An antibody Fv against a copper chaperone from Candidatus Kryptonia

The antibody covers a surface of this copper chaperone made of an acid-rich helix, the loop that follows it, and a neighbouring loop and helix end bearing cysteines and histidines.

The target sequence: MNKLTLTVEGMTCHHCEMTIEKAVKQLKNVVSAKADHMNKTLEIIYTGELKIDDVKQKVEEVGYKVLV

The starting Fv: VH: QVQLKQSGPGLVQPSQSLSITCTVSGFSLTEHSVHWVRQSPGKGLEWLGVIYTLGRANYNTPFTSRLSINKDNSKSQVFFKMNSLQSNDTAIYYCARGAQPGTRSFDYWGQGTLVTVSA VL: DILLTQSPVILSVSPGERVSFSCRASQSVYNHLHWYQQRTNGSPRLLIKYASTLVDGIPSRFSGSGSGTDFTLSINSVESEDIADYYCQQGSGLPLTFGAGTKLELK

Structure prediction before any mutation:
């Protein structure tokens, strides 16, 4: 199991967290996703390969931005 | 200064195609998404689609078969193409910059392009 | 699709009066509700984002309130430059949708 932690701008509440988590879970190889609007973090547990650009794209599609 | 400038007005015959170029300045297409919205007497303001910073587009469902949005980041241009126009496609078409962070709102708009589809 | 219902269709007020615009959503949009002004022959102009956050450069006489399904835009003392159409827009779900607008006119 691999772990990736990213910074995400624009989360203001628990609904924002749930929206991002649901979107990221649609990606291949993602086991779990946990967003935290207080710390501005997105933690992804995954297997195999996960491309950061695919995560960035999914997060943008639901109205948020990943910072590196 | 952030600006979105659209190509000029168009008269389009039924069943023909519409092409609009939105040229942006004051920001990069790698930093902001660009949305397309039209305004008509019959349907008011109607969201048509978006092109995201990484180049993927998403379209409002009724338009998926006939709308294409593309961009050239180096030229700061977004290209809107819609096929098979009918009279009820007569509207003012806008490109608009997606605001950031974390909103799906439109903080800067182009001047609009009036498109008339003859009867 | 999320339907936004704006009321009334037309507001007629005297200069200096307080005015309020209503927007109701067919399902919760949380705080993802935004307000625009459109003057005659102009493009929409973003006034309020996230229900209540005033956009930089917008006069402080504008304010927004609400969450969930029921939202209000207010002008606490109407000026002649405020003659325009006003639209709400939701950002909670695709497709993004707009209300039909409320026209503000002076008596």
């Amino acid at each position: 199991m691999n772990k990736l932690t990213l910074t995400v701008e624009g989360m203001t509440c628990h609904h924002c967290e749930m929206t991002i988590e649901k979107a990221v879970k649609q990606l291949k190889n993602v086991v779990s996703a946990k967003a935290d609007h207080m710390n501005k973090t997105l933690e992804i547990i995954y297997t195999g390969e996960l491309k950061i650009d695919d995560v960035k794209q999914k997060v943008e599609e639901v109205g948020y931005k990943v910072l590196v | 200064q952030v600006q979105l400038k659209q190509s000029g007005p168009g008269l389009v015959q039924p069943s023909q195609s519409l092409s609009i170029t939105c040229t942006v300045s004051g920001f990069s297409l790698t930093e902001h998404s660009v949305h397309w919205v039209r305004q008509s007497p019959g349907k008011g303001l109607e969201w048509l689609g978006v092109i995201y910073t990484l180049g993927r587009a998403n379209y409002n469902t009724p338009f998926t078969s006939r709308l294409s949005i593309n961009k050239d980041n180096s030229k700061s241009q977004v290209f809107f193409k819609m096929n098979s126009l009918q009279s009820n496609d007569t509207a003012i078409y806008y490109c608009a910059r997606g605001a950031q962070p974390g909103t799906r709102s439109f903080d800067y708009w182009g001047q609009g392009t009036l498109v008339t589809v003859s009867a | 699709d999320i339907l936004l219902t704006q009321s009334p269709v037309i507001l007629s007020v005297s200069p200096g009066e307080r005015v309020s615009f209503s927007c109701r959503a067919s399902q919760s949009v949380y705080n993802h509700l935004h307000w625009y002004q459109q003057r005659t022959n102009g493009s929409p102009r973003l006034l309020i984002k996230y229900a209540s956050t005033l956009v930089d450069g917008i006069p402080s006489r504008f304010s927004g309130s609400g969450s969930g399904t029921d939202f209000t835009l207010s002008i606490n003392s109407v000026e002649s430059e405020d003659i325009a159409d006003y639209y709400c827009q939701q950002g909670s779900g695709l497709p993004l949708t707009f209300g039909a607008g409320t026209k503000l006119e002076l008596k």

H: and L: mark heavy- and light-chain residues, numbered sequentially along each chain; target residues have no prefix. All structures and effects here come from computation, not experiment. Each mutant is built on and compared with the baseline, the best design so far.

Initially, CDR-H2 lies along the helix from D53 to E61, CDR-H3 reaches from E61 to K65 and across to E9 and G10, and CDR-L1 meets H15.

H:P101->A with L:H32->Y is likely a setback. The CDR-L1 tyrosine improves on the histidine's glancing contact, packing against H15 and C16 and hydrogen-bonding to Y64. But alanine only grazes E9 and G10, where the CDR-H3 proline sat snugly, and H:L54 loses Q57. The losses may outweigh the gain.

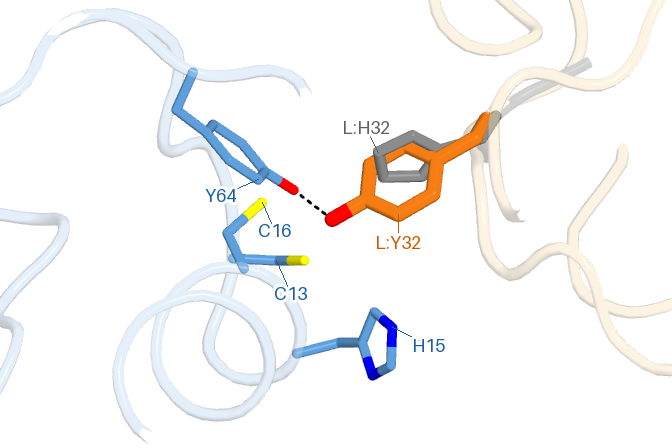
L:H32->Y beside C13, H15, C16 and Y64, with the old side chain gray, the new one orange and the target blue. Dashes in these pictures mark polar contacts in a single prediction; the discussion ignores those that don't recur across predictions.

For H:T53->I with H:Q100->M, the predicted verdict is worse binding. The CDR-H2 threonine hydrogen-bonds to E60 and the CDR-H3 glutamine to K65. Neither greasy replacement can supply such a side-chain bond, a plausible cause, though the mutant has no reliable pose to inspect.

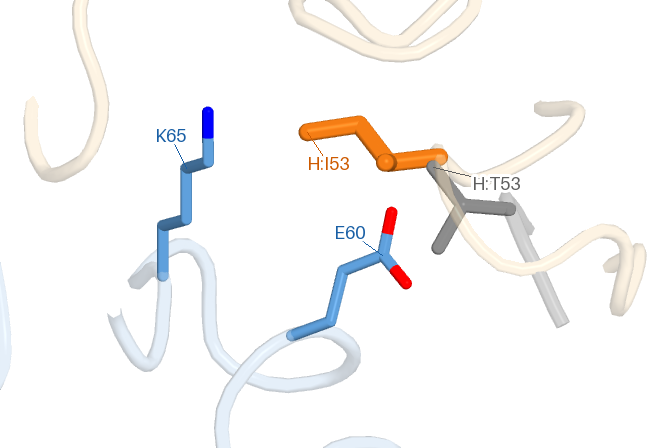
H:T53->I with target E60 and K65.

What H:R104->Y does to modelled binding is weaken it sharply. This CDR-H3 arginine hydrogen-bonds to the E61 backbone and lies against V62 and G63; with tyrosine, the complex cannot be placed with confidence. A helix end exposes carbonyl oxygens, which probably favor a long, positively charged donor over a rigid ring.

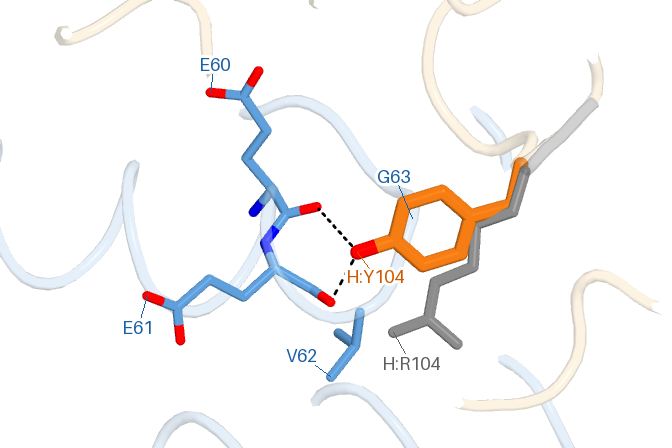
H:R104->Y with E60, E61, V62 and G63.

H:Y52->H with L:Y50->S is likely a large setback. The CDR-H2 tyrosine rests on E60 and E61, whereas the CDR-L2 tyrosine only brushes G10. No dependable pose emerges. I suspect the smaller, more polar ring at H:52, given the contact at stake, but the pair does not separate the effects.

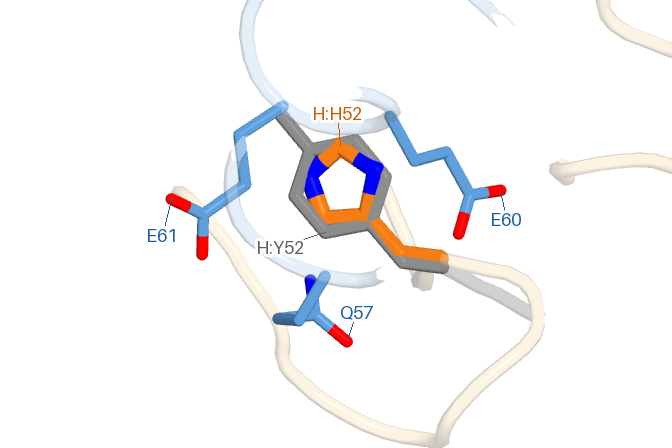
H:Y52->H laid onto the baseline pose, with Q57, E60 and E61.

With H:S33->T and H:Y52->G, the computed verdict is much worse binding. Threonine adds just a methyl to a CDR-H1 serine at the edge of E60, while glycine removes the entire ring that covered E60 and E61. That gap seems the likelier problem, although the pose is too uncertain to tell.

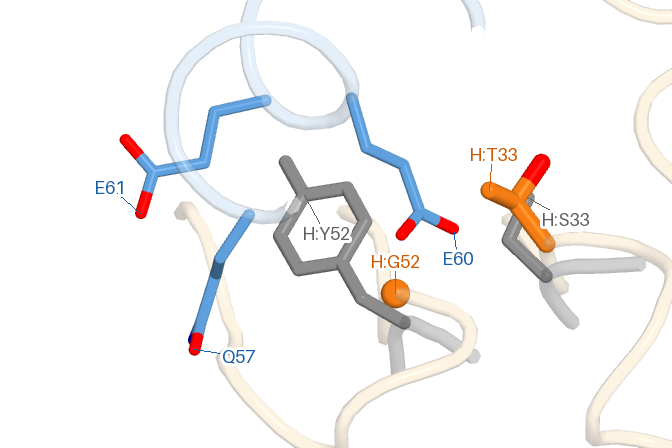
H:Y52->G and H:S33->T near Q57, E60 and E61.

H:L54->P with L:Y50->R is predicted to weaken binding greatly. The leucine leans on D53 and Q57, and proline would shorten that reach while constraining the CDR-H2 backbone. Arginine puts a charge where tyrosine skimmed G10. Without a trustworthy pose, either could be responsible.

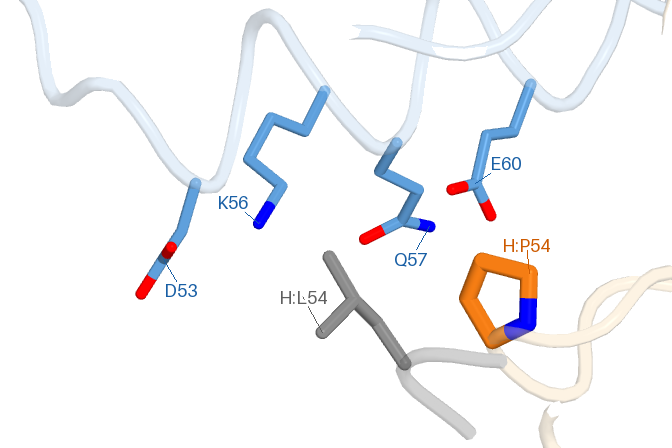
H:L54->P with D53, K56, Q57 and E60.

H:Y52->F with L:Y30->T is likely a step back. Phenylalanine still packs on E60 and E61, and threonine still meets H15, so the contacts offer no clear explanation. The missing hydroxyl at H:52 or the smaller surface presented to H15 could matter.

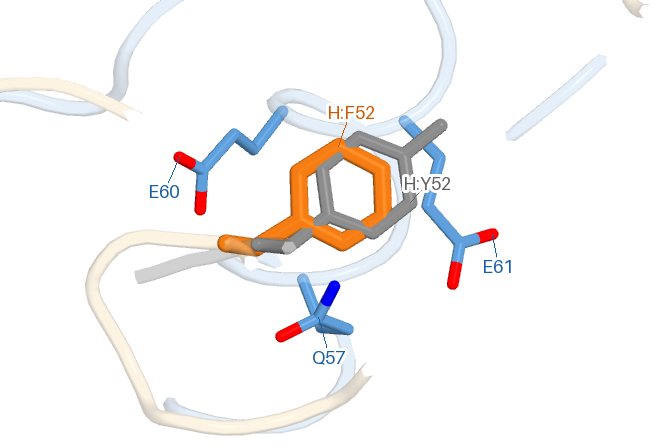
H:Y52->F with Q57, E60 and E61.

For H:S33->T with H:N58->S, the predicted verdict is improved binding. Threonine now packs against E60, which serine scarcely reached, and H:Y52 extends its contact to Q57, although H:R56 loses its salt bridge to E61. Position H:58 in CDR-H2 makes no steady contact either way. The added methyl may tighten the fit, but the credit belongs to the pair, and both enter the baseline.

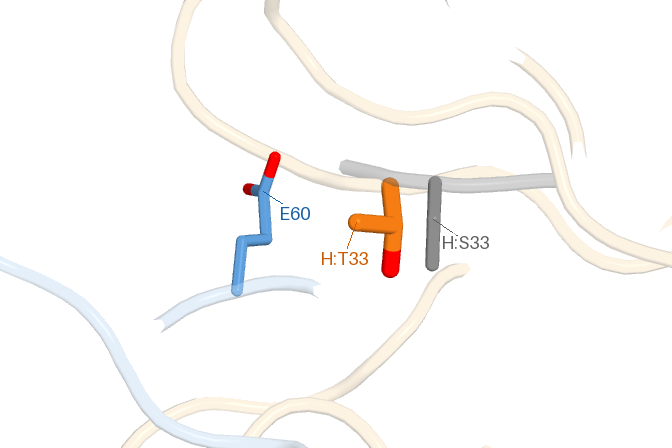
H:S33->T beside E60.

What H:S105->A does to computed binding is weaken it. Neither residue steadily touches the target, yet H:Q100 loses its packing against K65. The serine hydroxyl may help hold CDR-H3 in shape, making the effect indirect.

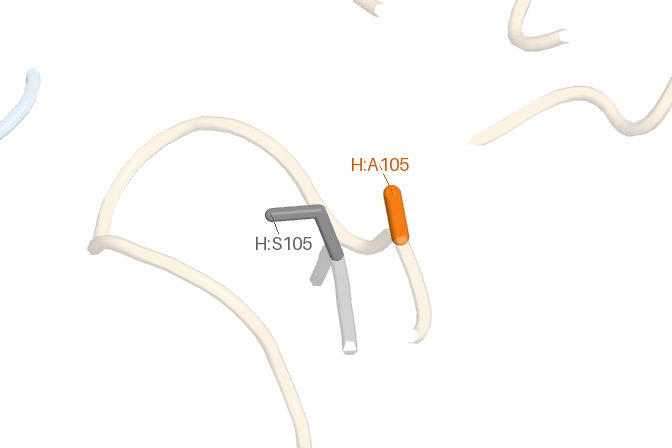
H:S105->A, with no target residue near enough to draw.

H:T33->S with H:L54->E is likely a major setback. The reversion removes the methyl beside E60, and glutamate replaces a leucine that now contacts D53, K56 and Q57. The model finds no convincing pose. Repulsion from this acidic helix is a reasonable guess, though the reversion may contribute.

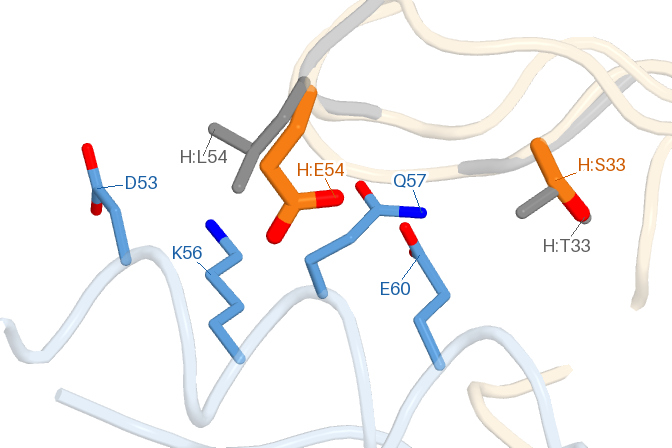
H:L54->E and H:T33->S laid onto the baseline pose, with D53, K56, Q57 and E60.

For H:G98->I, the modelled verdict is better binding. This position at the base of CDR-H3 has no steady target contact before or after, but the loop's contacts shift. H:P101 takes over packing on K65 from H:Q100, and the backbone hydrogen bond to G63 is now made by H:G102 instead of H:T103. A branched residue in place of flexible glycine may settle the loop. The isoleucine is carried forward.

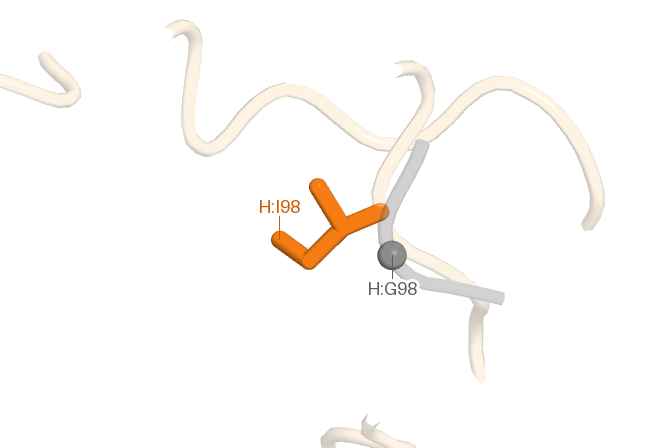
H:G98->I, with no target residue close enough to show.

What L:S92->L does to predicted binding is leave it about as is. The CDR-L3 serine has no stable contact, and leucine only just reaches H15. H:R104 gains a hydrogen bond to the V62 backbone, without evident benefit. The baseline keeps serine.

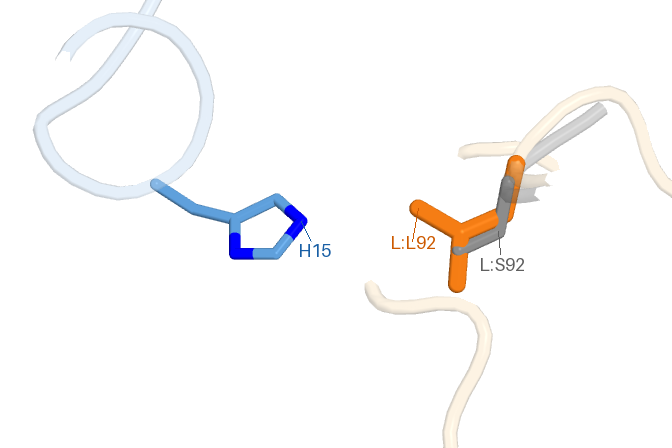
L:S92->L near H15.

L:Y30->W with L:H32->F is likely an improvement. Tryptophan keeps the tyrosine's contact with H15, and phenylalanine joins it there, whereas the histidine only grazed Y64. Broad aromatic faces plausibly suit the imidazole ring. Tyrosine at L:32 also reached H15 in a mutant that fared worse, but that one lacked H:P101. Both mutations join the baseline, their separate shares unknown.

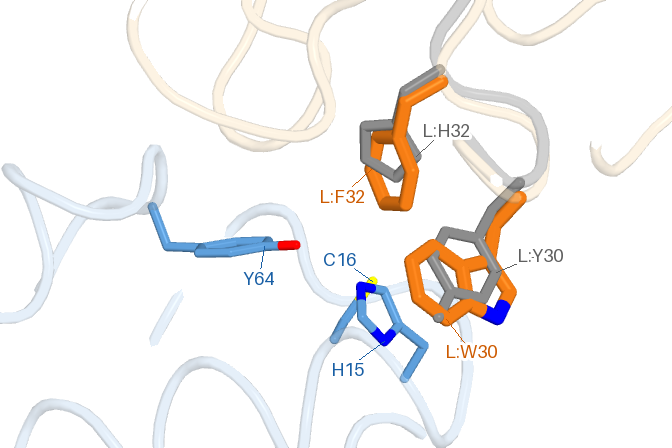
L:H32->F and L:Y30->W with H15, C16 and Y64.

With H:L54->Y and L:W30->G, the predicted verdict is far worse binding. Glycine strips away the indole lying on H15, while tyrosine puts a bulkier ring where leucine fits against D53 and K56. Both ends of the interface are altered, and no reliable pose remains to apportion the loss.

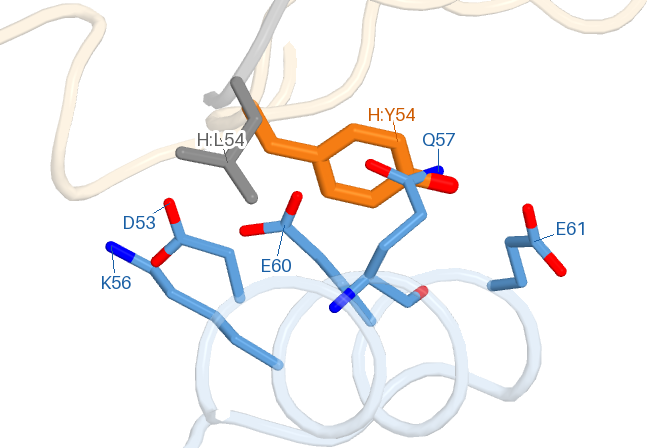
H:L54->Y laid onto the baseline pose, with D53, K56, Q57, E60 and E61.

H:Y52->S with L:Y50->R is expected to weaken binding severely. Serine hydrogen-bonds to Q57 but gives up the ring's packing across Q57, E60 and E61. Arginine, like the tyrosine before it, hardly touches G10 and T12. H:R56 finds a salt bridge to D54 and H:S58 a hydrogen bond to E61, while H:E31 loses its backbone bond to K65 and H:R104 its bond to the E61 backbone. The new polar contacts apparently cannot make up the difference.

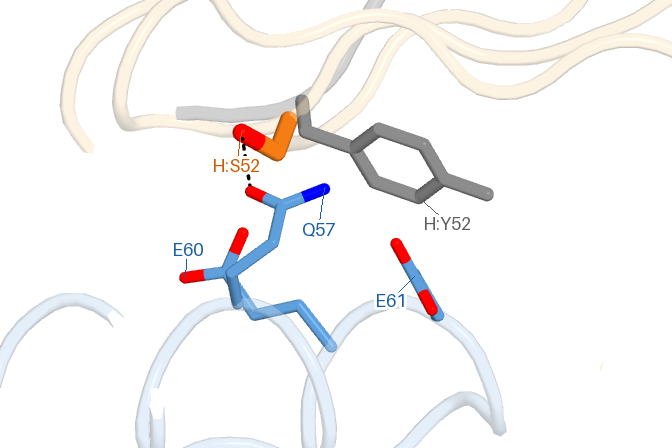
H:Y52->S with Q57, E60 and E61.

H:T53->Q with H:R104->S is likely a heavy setback. Glutamine can donate hydrogen bonds but is longer than the threonine fitted against E60, and serine is probably too short to reach the E61 carbonyl or cover V62 and G63. The pose is uncertain, but the result agrees with the earlier loss from replacing the arginine alone.

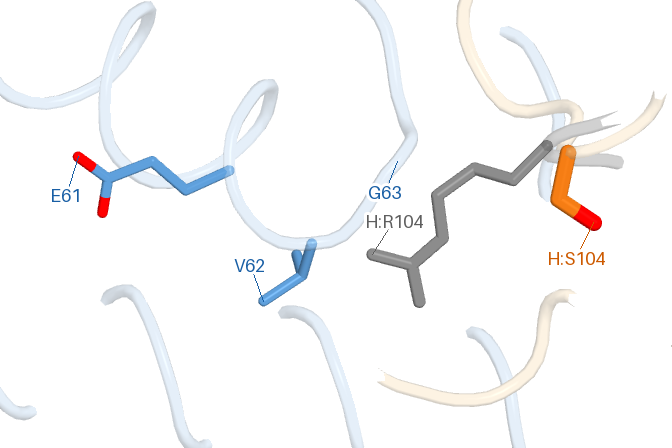
H:R104->S laid onto the baseline pose, with E61, V62 and G63.

For H:Y52->N with H:P101->Y, the computed verdict is much worse binding. Asparagine hydrogen-bonds to Q57 and keeps contact with E60 but no longer covers E61. The new CDR-H3 tyrosine packs on Y64 and K65, giving up the proline's contact with E9. Around them, H:T33 loses E60, H:L54 trades D53 for Q57, the backbone bond to K65 passes from H:E31 to H:T30, and H:R104 gains a bond to the V62 backbone. This looks like a rearrangement into a poorer fit.

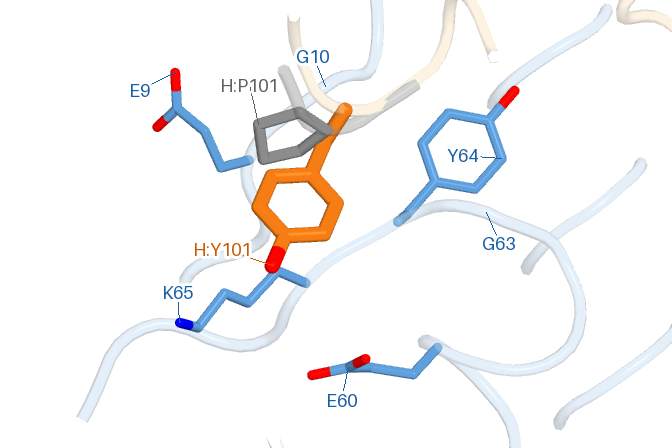
H:P101->Y with E9, G10, E60, G63, Y64 and K65.

The best design carries H:S33->T, H:N58->S, H:G98->I, L:Y30->W and L:H32->F. It is predicted to bind far better than the starting Fv, with a confidently modelled interface.

Its sequence: VH: QVQLKQSGPGLVQPSQSLSITCTVSGFSLTEHTVHWVRQSPGKGLEWLGVIYTLGRASYNTPFTSRLSINKDNSKSQVFFKMNSLQSNDTAIYYCARIAQPGTRSFDYWGQGTLVTVSA VL: DILLTQSPVILSVSPGERVSFSCRASQSVWNFLHWYQQRTNGSPRLLIKYASTLVDGIPSRFSGSGSGTDFTLSINSVESEDIADYYCQQGSGLPLTFGAGTKLELK

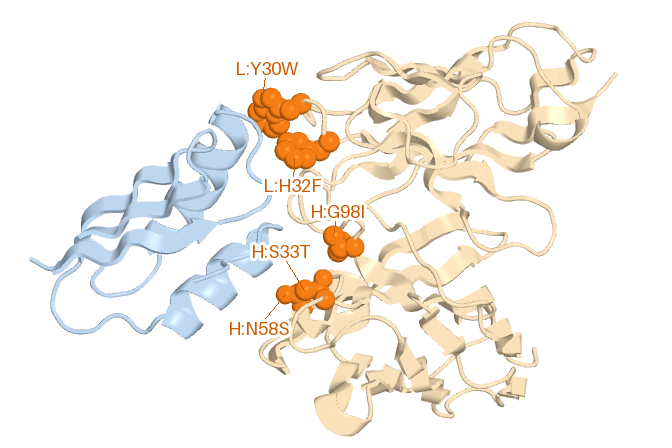
The final complex, with the target pale blue, the binder pale orange and side chains that differ from the start as orange spheres.

On the acidic helix, the predictions favor tyrosine at H:52 lying across Q57, E60 and E61, with a threonine at H:53 hydrogen-bonding to E60 and another at H:33 packing against it. Leucine at H:54 covers D53 and K56, and H:R56 pairs with E61 in the final model. At the helix end they favor arginine at H:104, bonded to the E61 backbone.

Along the following loop, the models favor proline at H:101 against E9 and K65, a backbone bond from H:G102 to G63, and the acidic H:E31 paired with K65. Isoleucine at H:98 and serine at H:105 seem to support CDR-H3 from behind. Around H15, the preference is for large aromatics, tryptophan at L:30 together with phenylalanine at L:32.

The predictions argue against replacing H:R104, shrinking H:Y52 or the ring at L:30, or swapping out H:T53, H:L54 or H:P101. Of those positions only H:104 was changed alone, so the other warnings rest on paired mutations. New hydrogen bonds appear to be a poor trade here when they come at the cost of close packing.